Designing a nanobody against a DUF433 protein

The target is a DUF433 domain-containing protein from Halobacteriales: MAQRTARIVTDEAVMGGEPRIEGHRISVRQVADWVEKGDLSAKTVADRYDLDIADVYRALTYYHEHPGEMAEVRRRRAEREARARKRAAVTPEDFENASSSEIDEPE

The starting binder is a nanobody of 116 residues: QVQLVESGGGLVQPGGRLRLSCAASGFTISSALMQWYRQSPGTERELVAAIQRKRGRTDYGDSVKGRFTISRDNAKTTVYLEMNSLKPEDTATYYCSAIVSGRLYWGRGTQVTVSS

In silico complex, binder last:
């Protein structure tokens, strides 16, 4: 029986369809950010997120095999974040919460 | 231009040893993530070993840990895979890869066959 690493998969219902490590909610983009931007070793990422070391290297390899797909993933994520900031900026909840919270001068 | 050329594959008996070489050109290998992958027909490529850029930390796939050693020689611009205690399940095409400056490169592969 051939030995396999986990596959890189996509599923629209999981992480917005981002490529991810099969069986985990950890995307290829996240692994690339942690290892290449965050300067974490592959072993540290594997230990911290309970991944086989081979899965970490597979995700890094996938990231660089598919630069167009990964650029599109980052664009869609940035667009979602920009929309979330616009919705938060118009919400009046801060006004409502501020009027009820005068407690706790524990001095 | 980046090139990776593997050599050193062949037929070997179980328990035997081989050393694979990956001759690299067009970049400084200490600035790249260098990897060995392998693939048997009908399967996906499987990580064998990796050597990180900078300090050269190494990692291994579980099935080869303790039997295989990755190393690099910057003066010869070559990455090696020392393979000891070889088993029939190590039979595969072995590929060298490099991630350098955000780009991935693959060699053409070298065949290793472990059979009595």
């Amino acid at each position: 029986m051939a030995q396999r690493t986990a596959r890189i998969v996509t599923d629209e219902a999981v992480m917005g369809g981002e490529p991810r490590i099969e069986g985990h909610r950890i995307s290829v983009r996240q692994v690339a950010d942690w290892v290449e931007k965050g300067d974490l070793s592959a072993k540290t990422v594997a230990d911290r997120y309970d991944l086989d070391i081979a899965d970490v290297y597979r995700a890094l390899t996938y990231y660089h095999e598919h630069p167009g797909e990964m650029a599109e993933v980052r664009r869609r994520r940035a667009e979602r974040e920009a929309r979330a900031r616009k919705r938060a900026a118009v919400t009046p909840e801060d006004f409502e919460n501020a009027s009820s919270s005068e407690i706790d001068e524990p001095e | 231009q980046v090139q990776l050329v593997e050599s050193g594959g062949g037929l070997v008996q179980p328990g035997g040893r081989l050393r694979l070489s990956c001759a690299a050109s067009g970049f400084t290998i200490s600035s790249a993530l260098m990897q060995w992958y392998r693939q048997s027909p009908g399967t996906e490529r499987e990580l064998v070993a990796a050597i990180q850029r900078k300090r050269g930390r190494t990692d291994y796939g579980d099935s080869v840990k303790g039997r295989f050693t990755i190393s690099r020689d910057n003066a010869k611009t070559t990455v090696y895979l020392e393979m000891n205690s070889l088993k029939p399940e190590d039979t595969a095409t072995y590929y060298c890869s490099a991630i350098v400056s955000g780009r991935l490169y693959w060699g053409r592969g070298t065949q290793v066959t472990v059979s009595s």

The site is largely helical and includes target residues I53, A54, Y57, L60, T61, H64 and E65, with the D39 to S41 loop nearby. Binder residues L33, L47, A50, Q52 and D59 surround target Y57. The binder's Q35 and Y37 hydrogen-bond to target T61, while I99, G102 and I104's starting counterpart, a leucine, meet target H64. Numbering runs sequentially along each chain and follows no antibody scheme. Every structure and binding outcome here comes from computation rather than experiment.

With I29V in place, predicted binding is about the same as for the starting design. Neither isoleucine nor the smaller valine makes a lasting contact with the target from this CDR1 position. Binder R57 comes to rest against target S41 with no evident benefit, and the starting design remains the current lead.

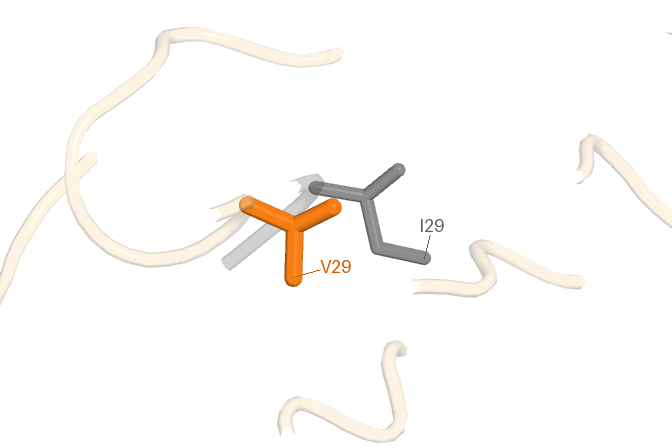
The I29V site has no target residue near enough to draw; close-ups show the old side chain in gray, the new one in orange and target residues in blue. These views use one predicted model apiece and draw its polar contacts as dashes; the description keeps to bonds found in a majority of the models.

Introduce D59N/G102T and what you get is a steep decline in predicted binding. In the lead, D59 in CDR2 lies against target I53 and Y57 and hydrogen-bonds to the tyrosine, while the backbone of G102 in CDR3 bonds to target H64. The variant cannot be placed reliably on the target, and either mutation could be responsible.

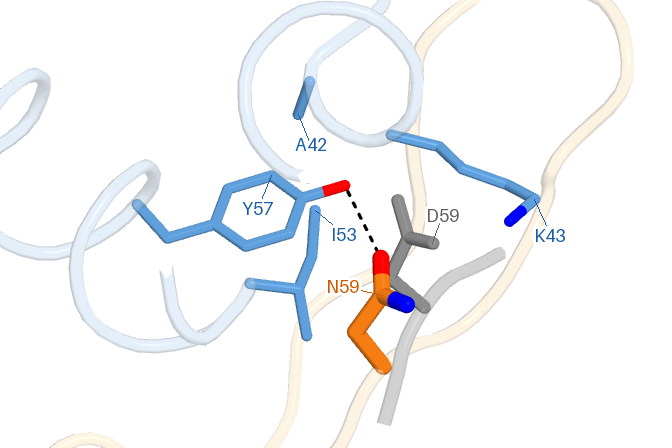
D59N is shown with target A42, K43, I53 and Y57.

With D59S, the modelled hold of the binder on the target loosens greatly. No dependable bound structure emerges, but this time the loss belongs to one position. Serine is short and neutral, so it probably cannot replace the carboxylate as a partner for target Y57.

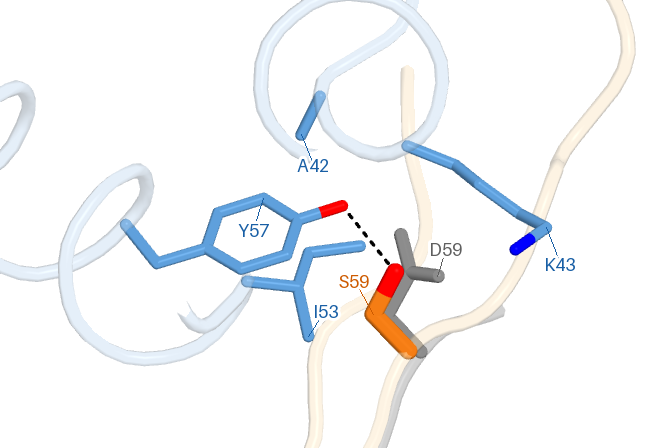
D59S is shown with target A42, K43, I53 and Y57.

The L104S mutation seems to hurt predicted binding badly. The leucine, in CDR3, covers target T61, H64 and E65. The variant's placement is uncertain, but a small polar serine would presumably leave this stretch of helix uncovered.

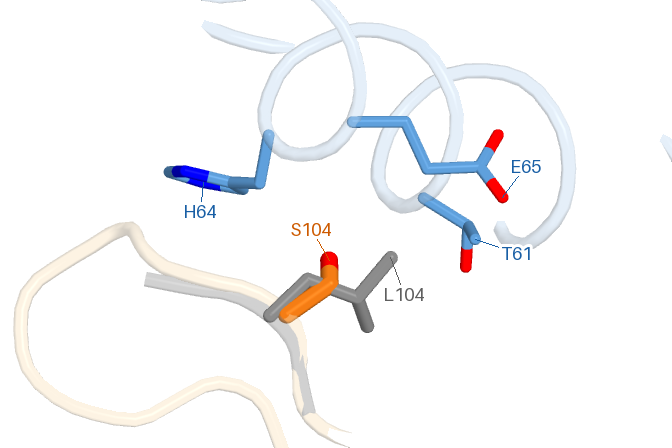
L104S is laid onto the earlier design's pose beside target T61, H64 and E65.

Compared with the current lead, the binder carrying L33Y shows a large loss of predicted affinity. L33 in CDR1 rests against target Y57. Tyrosine may be too bulky for that space, although there is no trustworthy model of the complex to confirm this.

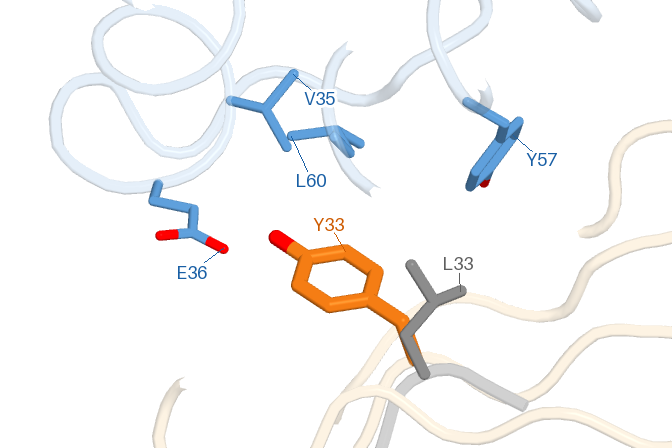
L33Y is shown with target V35, E36, Y57 and L60.

With Q35H/L104T in place, computed binding is far weaker than for the lead. The pair replaces a CDR1 glutamine that hydrogen-bonds to target T61 and again puts a small polar residue at binder position 104. No convincing complex forms, and the two effects cannot be separated.

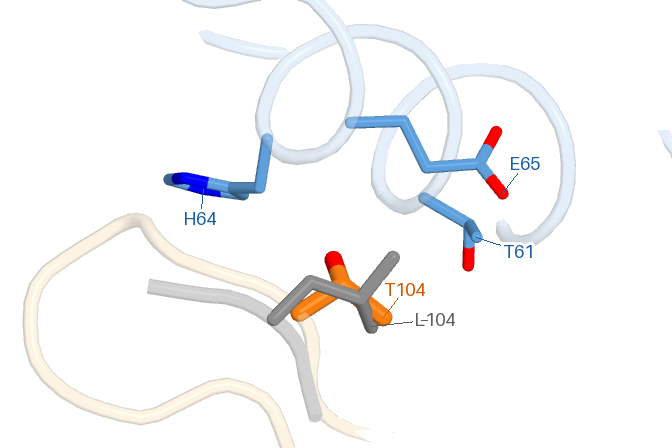
L104T is laid onto the earlier design's pose beside target T61, H64 and E65.

Introduce L104I and the result is an improvement in predicted binding. Isoleucine covers target T61, H64 and E65 as leucine does, and binder framework residue R45 gains a salt bridge to target E65. Moving the branch point while keeping the size and hydrophobicity may let the surfaces settle together better. This variant becomes the current lead.

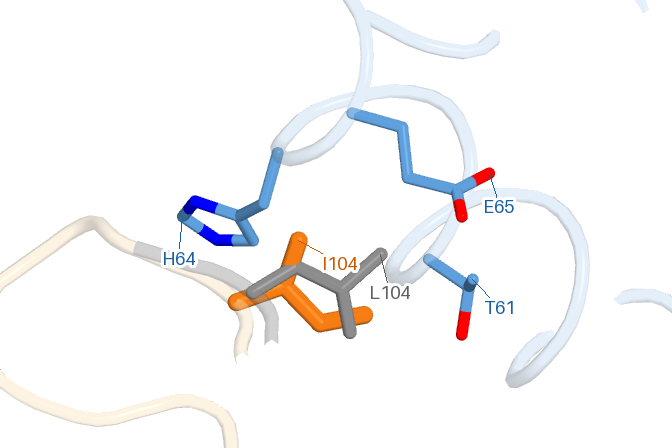
L104I is shown with target T61, H64 and E65.

With R57S/I99L, the binder's predicted hold loosens. Serine in CDR2 gives up the contact that the lead's R57 makes with target S41, while leucine in CDR3 still meets target H64. A new salt bridge from binder D59 to target K43 is not enough to compensate.

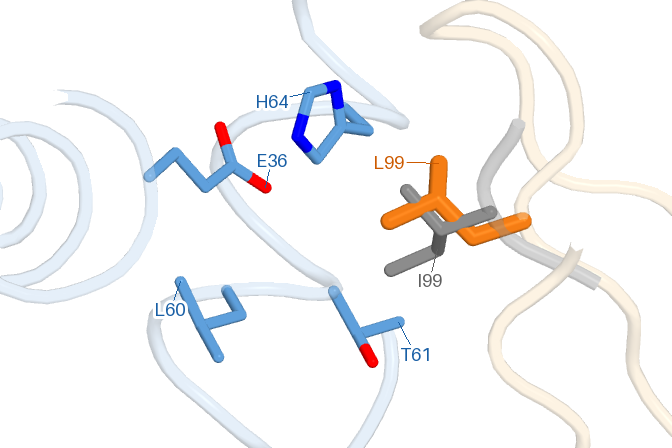
I99L is shown with target E36, L60, T61 and H64.

The R57K/I99L pair is predicted to hurt binding. Lysine preserves the positive charge but leaves target S41 and only grazes target K43. Since serine and lysine fare alike, suspicion falls on the shared I99L mutation.

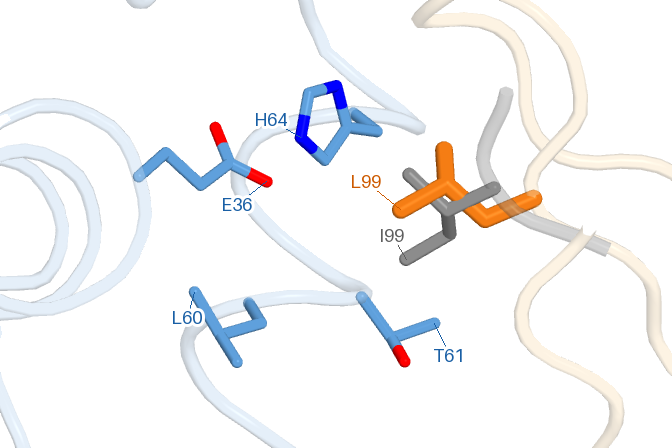
I99L appears beside target E36, L60, T61 and H64.

Compared with the lead, the binder carrying Q35W/I104Y shows a large loss of computed affinity. Tryptophan trades the hydrogen bond to target T61 for contact with target Y57, and the new tyrosine still covers target T61, H64 and E65. Contacts appear elsewhere, including a salt bridge from binder R53 to target D39, but binder G102 and W106 lose their hydrogen bonds to target H64 and E65, respectively. The larger rings seem to displace useful polar contacts.

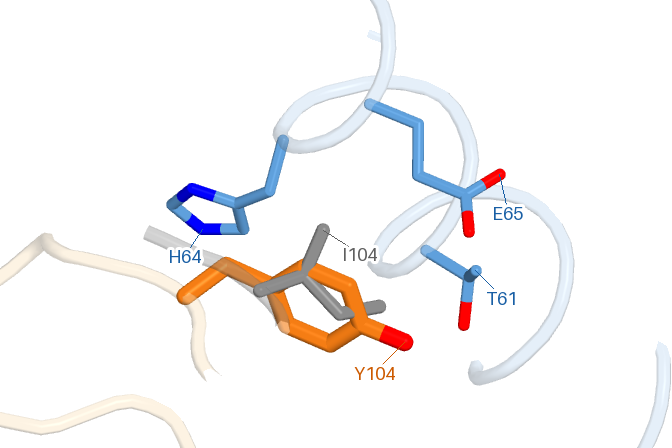
I104Y is shown with target T61, H64 and E65.

With R57W/I99L in place, predicted binding is far weaker than for the lead. Tryptophan loses the contact with target S41 and finds no stable replacement, while leucine stays against target H64. The drop exceeds those with serine or lysine, suggesting a cost from tryptophan that the contacts do not explain.

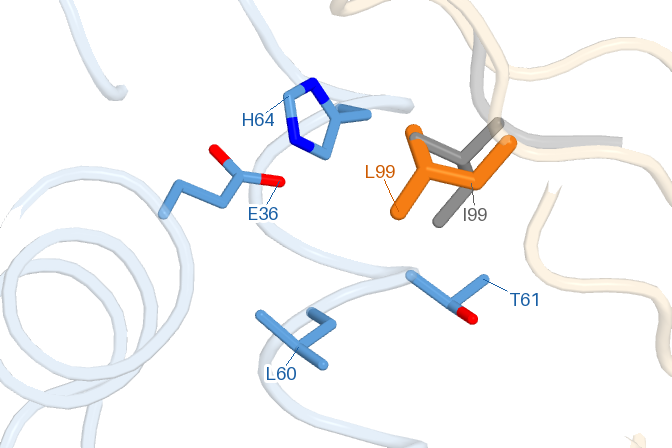
I99L is drawn with target E36, L60, T61 and H64.

Introduce D59W and modelled binding declines sharply. The ring lies across target I53, A54 and Y57, and binder R53 pairs with target D39. However, target Y57 loses its hydrogen bonds to binder positions 59 and 52. Broader packing appears to be a poor exchange for satisfying the tyrosine's hydroxyl.

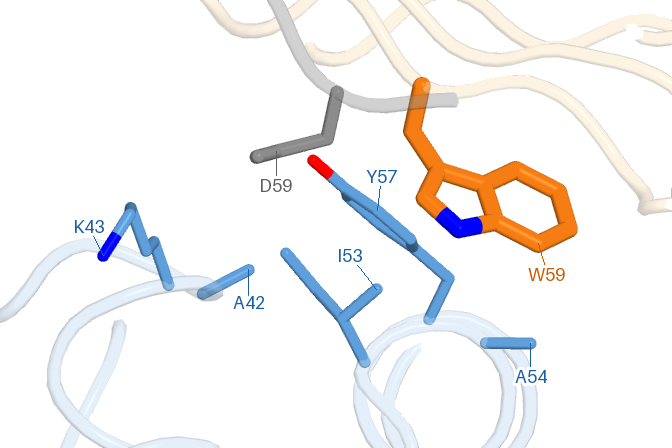
D59W is shown with target A42, K43, I53, A54 and Y57.

With I99L alone, the computed hold on the target loosens. Both isomers touch target H64, and the variant even adds contacts from binder R45 to the backbone of target T5 and from binder W106 to target E65. The contacts thus leave the loss unexplained, though isoleucine's shape may fit better. This mutation could account for much of the decline seen with R57S/I99L and R57K/I99L.

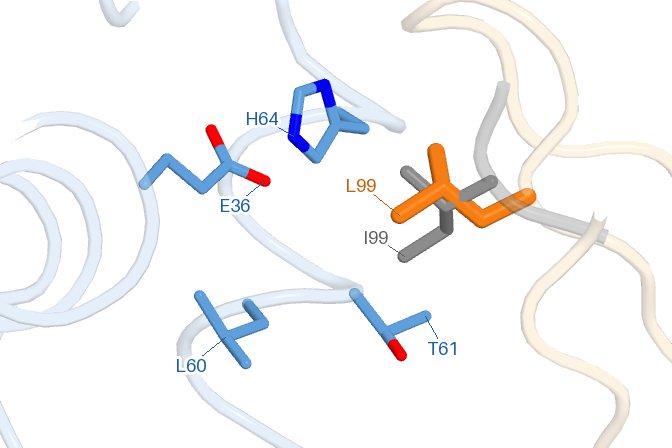
I99L is shown among target E36, L60, T61 and H64.

The L33E/G102L pair is expected to hurt binding severely. It puts a charge where leucine meets target Y57 and a bulky side chain where glycine approaches target H64. Either could be disruptive, and the variant has no reliable bound arrangement to inspect.

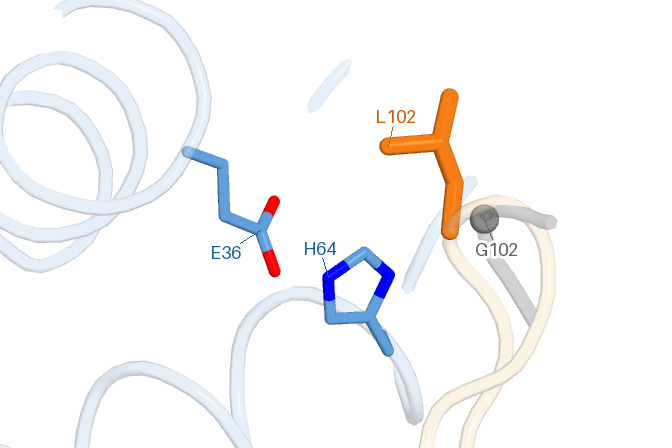
G102L is laid onto the earlier design's pose beside target E36 and H64.

Compared with the lead, the binder carrying G102S/I104L shows a large loss of predicted affinity. Serine keeps the backbone hydrogen bond to target H64, but the restored leucine no longer reaches target T61. Target E65 also loses its salt bridge to binder R45 and its hydrogen bond to binder W106. Undoing L104I probably explains part of the drop, and replacing the flexible glycine may add to it.

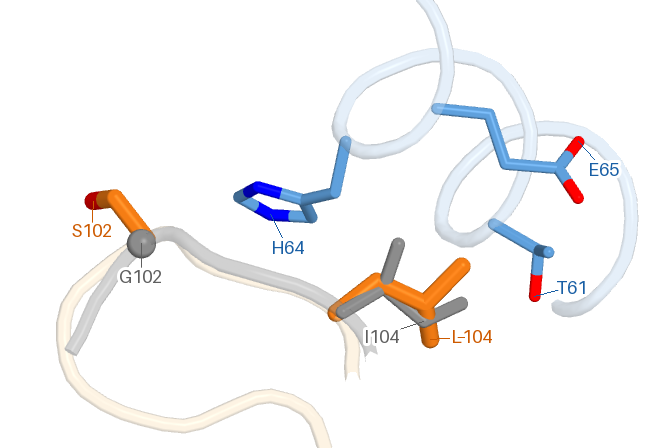
G102S and I104L are shown with target T61, H64 and E65.

With D59Y in place, computed binding is far weaker than for the lead. Like tryptophan, tyrosine spreads over target I53, A54 and Y57 without reproducing aspartate's hydrogen bond. New bonds from binder R53 to target D39 and the backbone of target V35 do not rescue it, which again points to the value of the carboxylate.

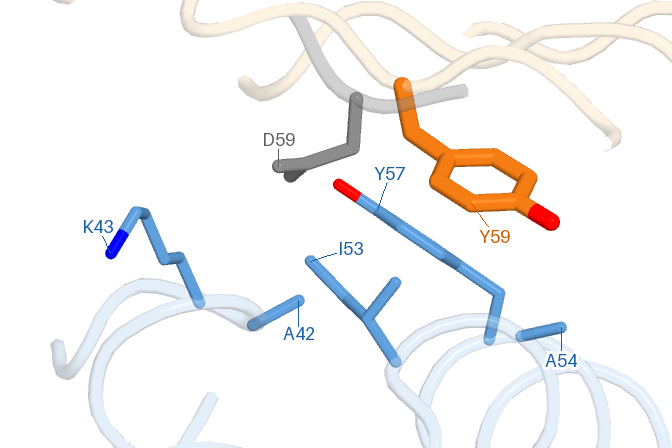
D59Y is shown with target A42, K43, I53, A54 and Y57.

Introduce R53K/R57N and what you get is an improvement in predicted binding. In the lead, these CDR2 arginines brush target E36 and rest on target S41, respectively. Neither replacement touches the target consistently, so the contacts do not explain the gain, and neither mutation can be credited alone. Both join L104I in the current lead.

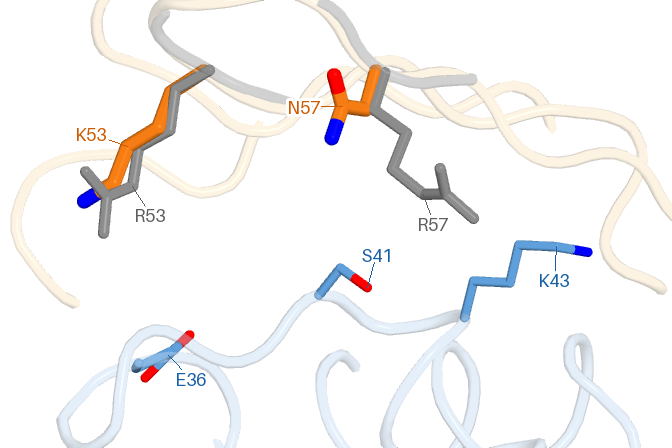
R53K and R57N are shown with target E36, S41 and K43.

With Q52E, the binder's modelled hold tightens. The CDR2 glutamine hydrogen-bonds to target Y57, whereas glutamate nestles against target S41, A42 and Y57 and bonds to the backbone of A42. A carboxylate is a good acceptor for a backbone NH, which plausibly explains the benefit. Q52E is carried into the current lead.

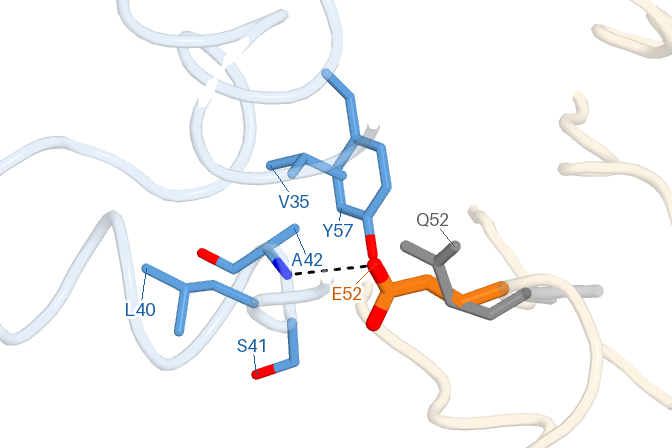
Q52E is shown with target V35, L40, S41, A42 and Y57.

The L33S mutation seems to hurt predicted binding greatly. Serine scarcely reaches target Y57, and the effects spread. Binder Q35 trades its hydrogen bond to target T61 for contact with Y57, binder E52 slips off that tyrosine, and binder I99 loses target L60. Leucine apparently supports the packing around it, and it stays in the lead.

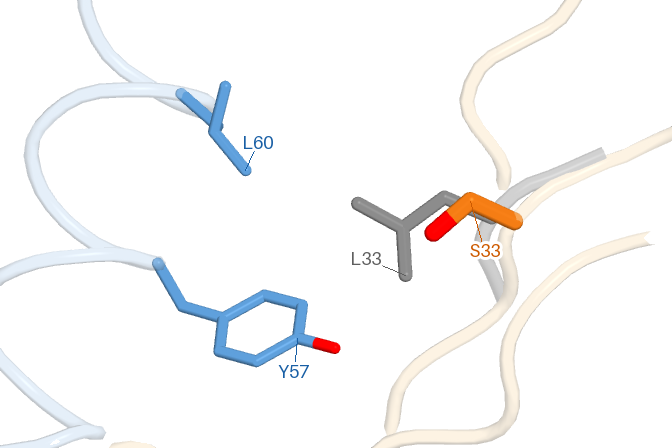
L33S is shown with target Y57 and L60.

The best design overall carries Q52E/R53K/R57N/L104I: QVQLVESGGGLVQPGGRLRLSCAASGFTISSALMQWYRQSPGTERELVAAIEKKRGNTDYGDSVKGRFTISRDNAKTTVYLEMNSLKPEDTATYYCSAIVSGRIYWGRGTQVTVSS

It is predicted to bind far better than the starting nanobody. Its interface is modelled with confidence and includes a salt bridge from binder R55 to target D39.

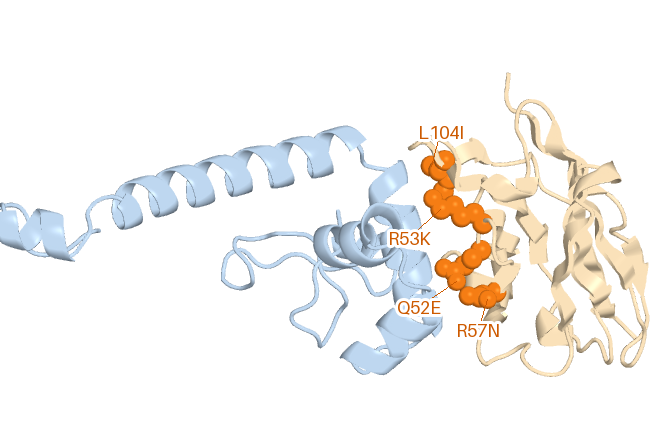
The final complex is shown with the target in pale blue, the binder in pale orange and the side chains that differ from the start as orange spheres.

The predictions favor a binder that fits closely around two parts of this target. Around target Y57, they favor leucine at binder position 33 for packing, aspartate at 59 for a hydrogen bond, and glutamate at 52 to reach the backbone of target A42. Along target T61, H64 and E65, they favor isoleucine at binder positions 99 and 104, supported by polar contacts from binder Q35, Y37, R45, G102 and W106. Keeping Q35 and G102 looks prudent, although the evidence comes only from paired mutations. Lysine at binder position 53 and asparagine at 57 are favored as a pair.

The predictions argue against serine or tyrosine at binder position 33, serine or large aromatic rings at 59, leucine at 99, and small polar residues at 104. On this surface, preserving side-chain fit and well-placed hydrogen bonds appears to matter more than adding contacts.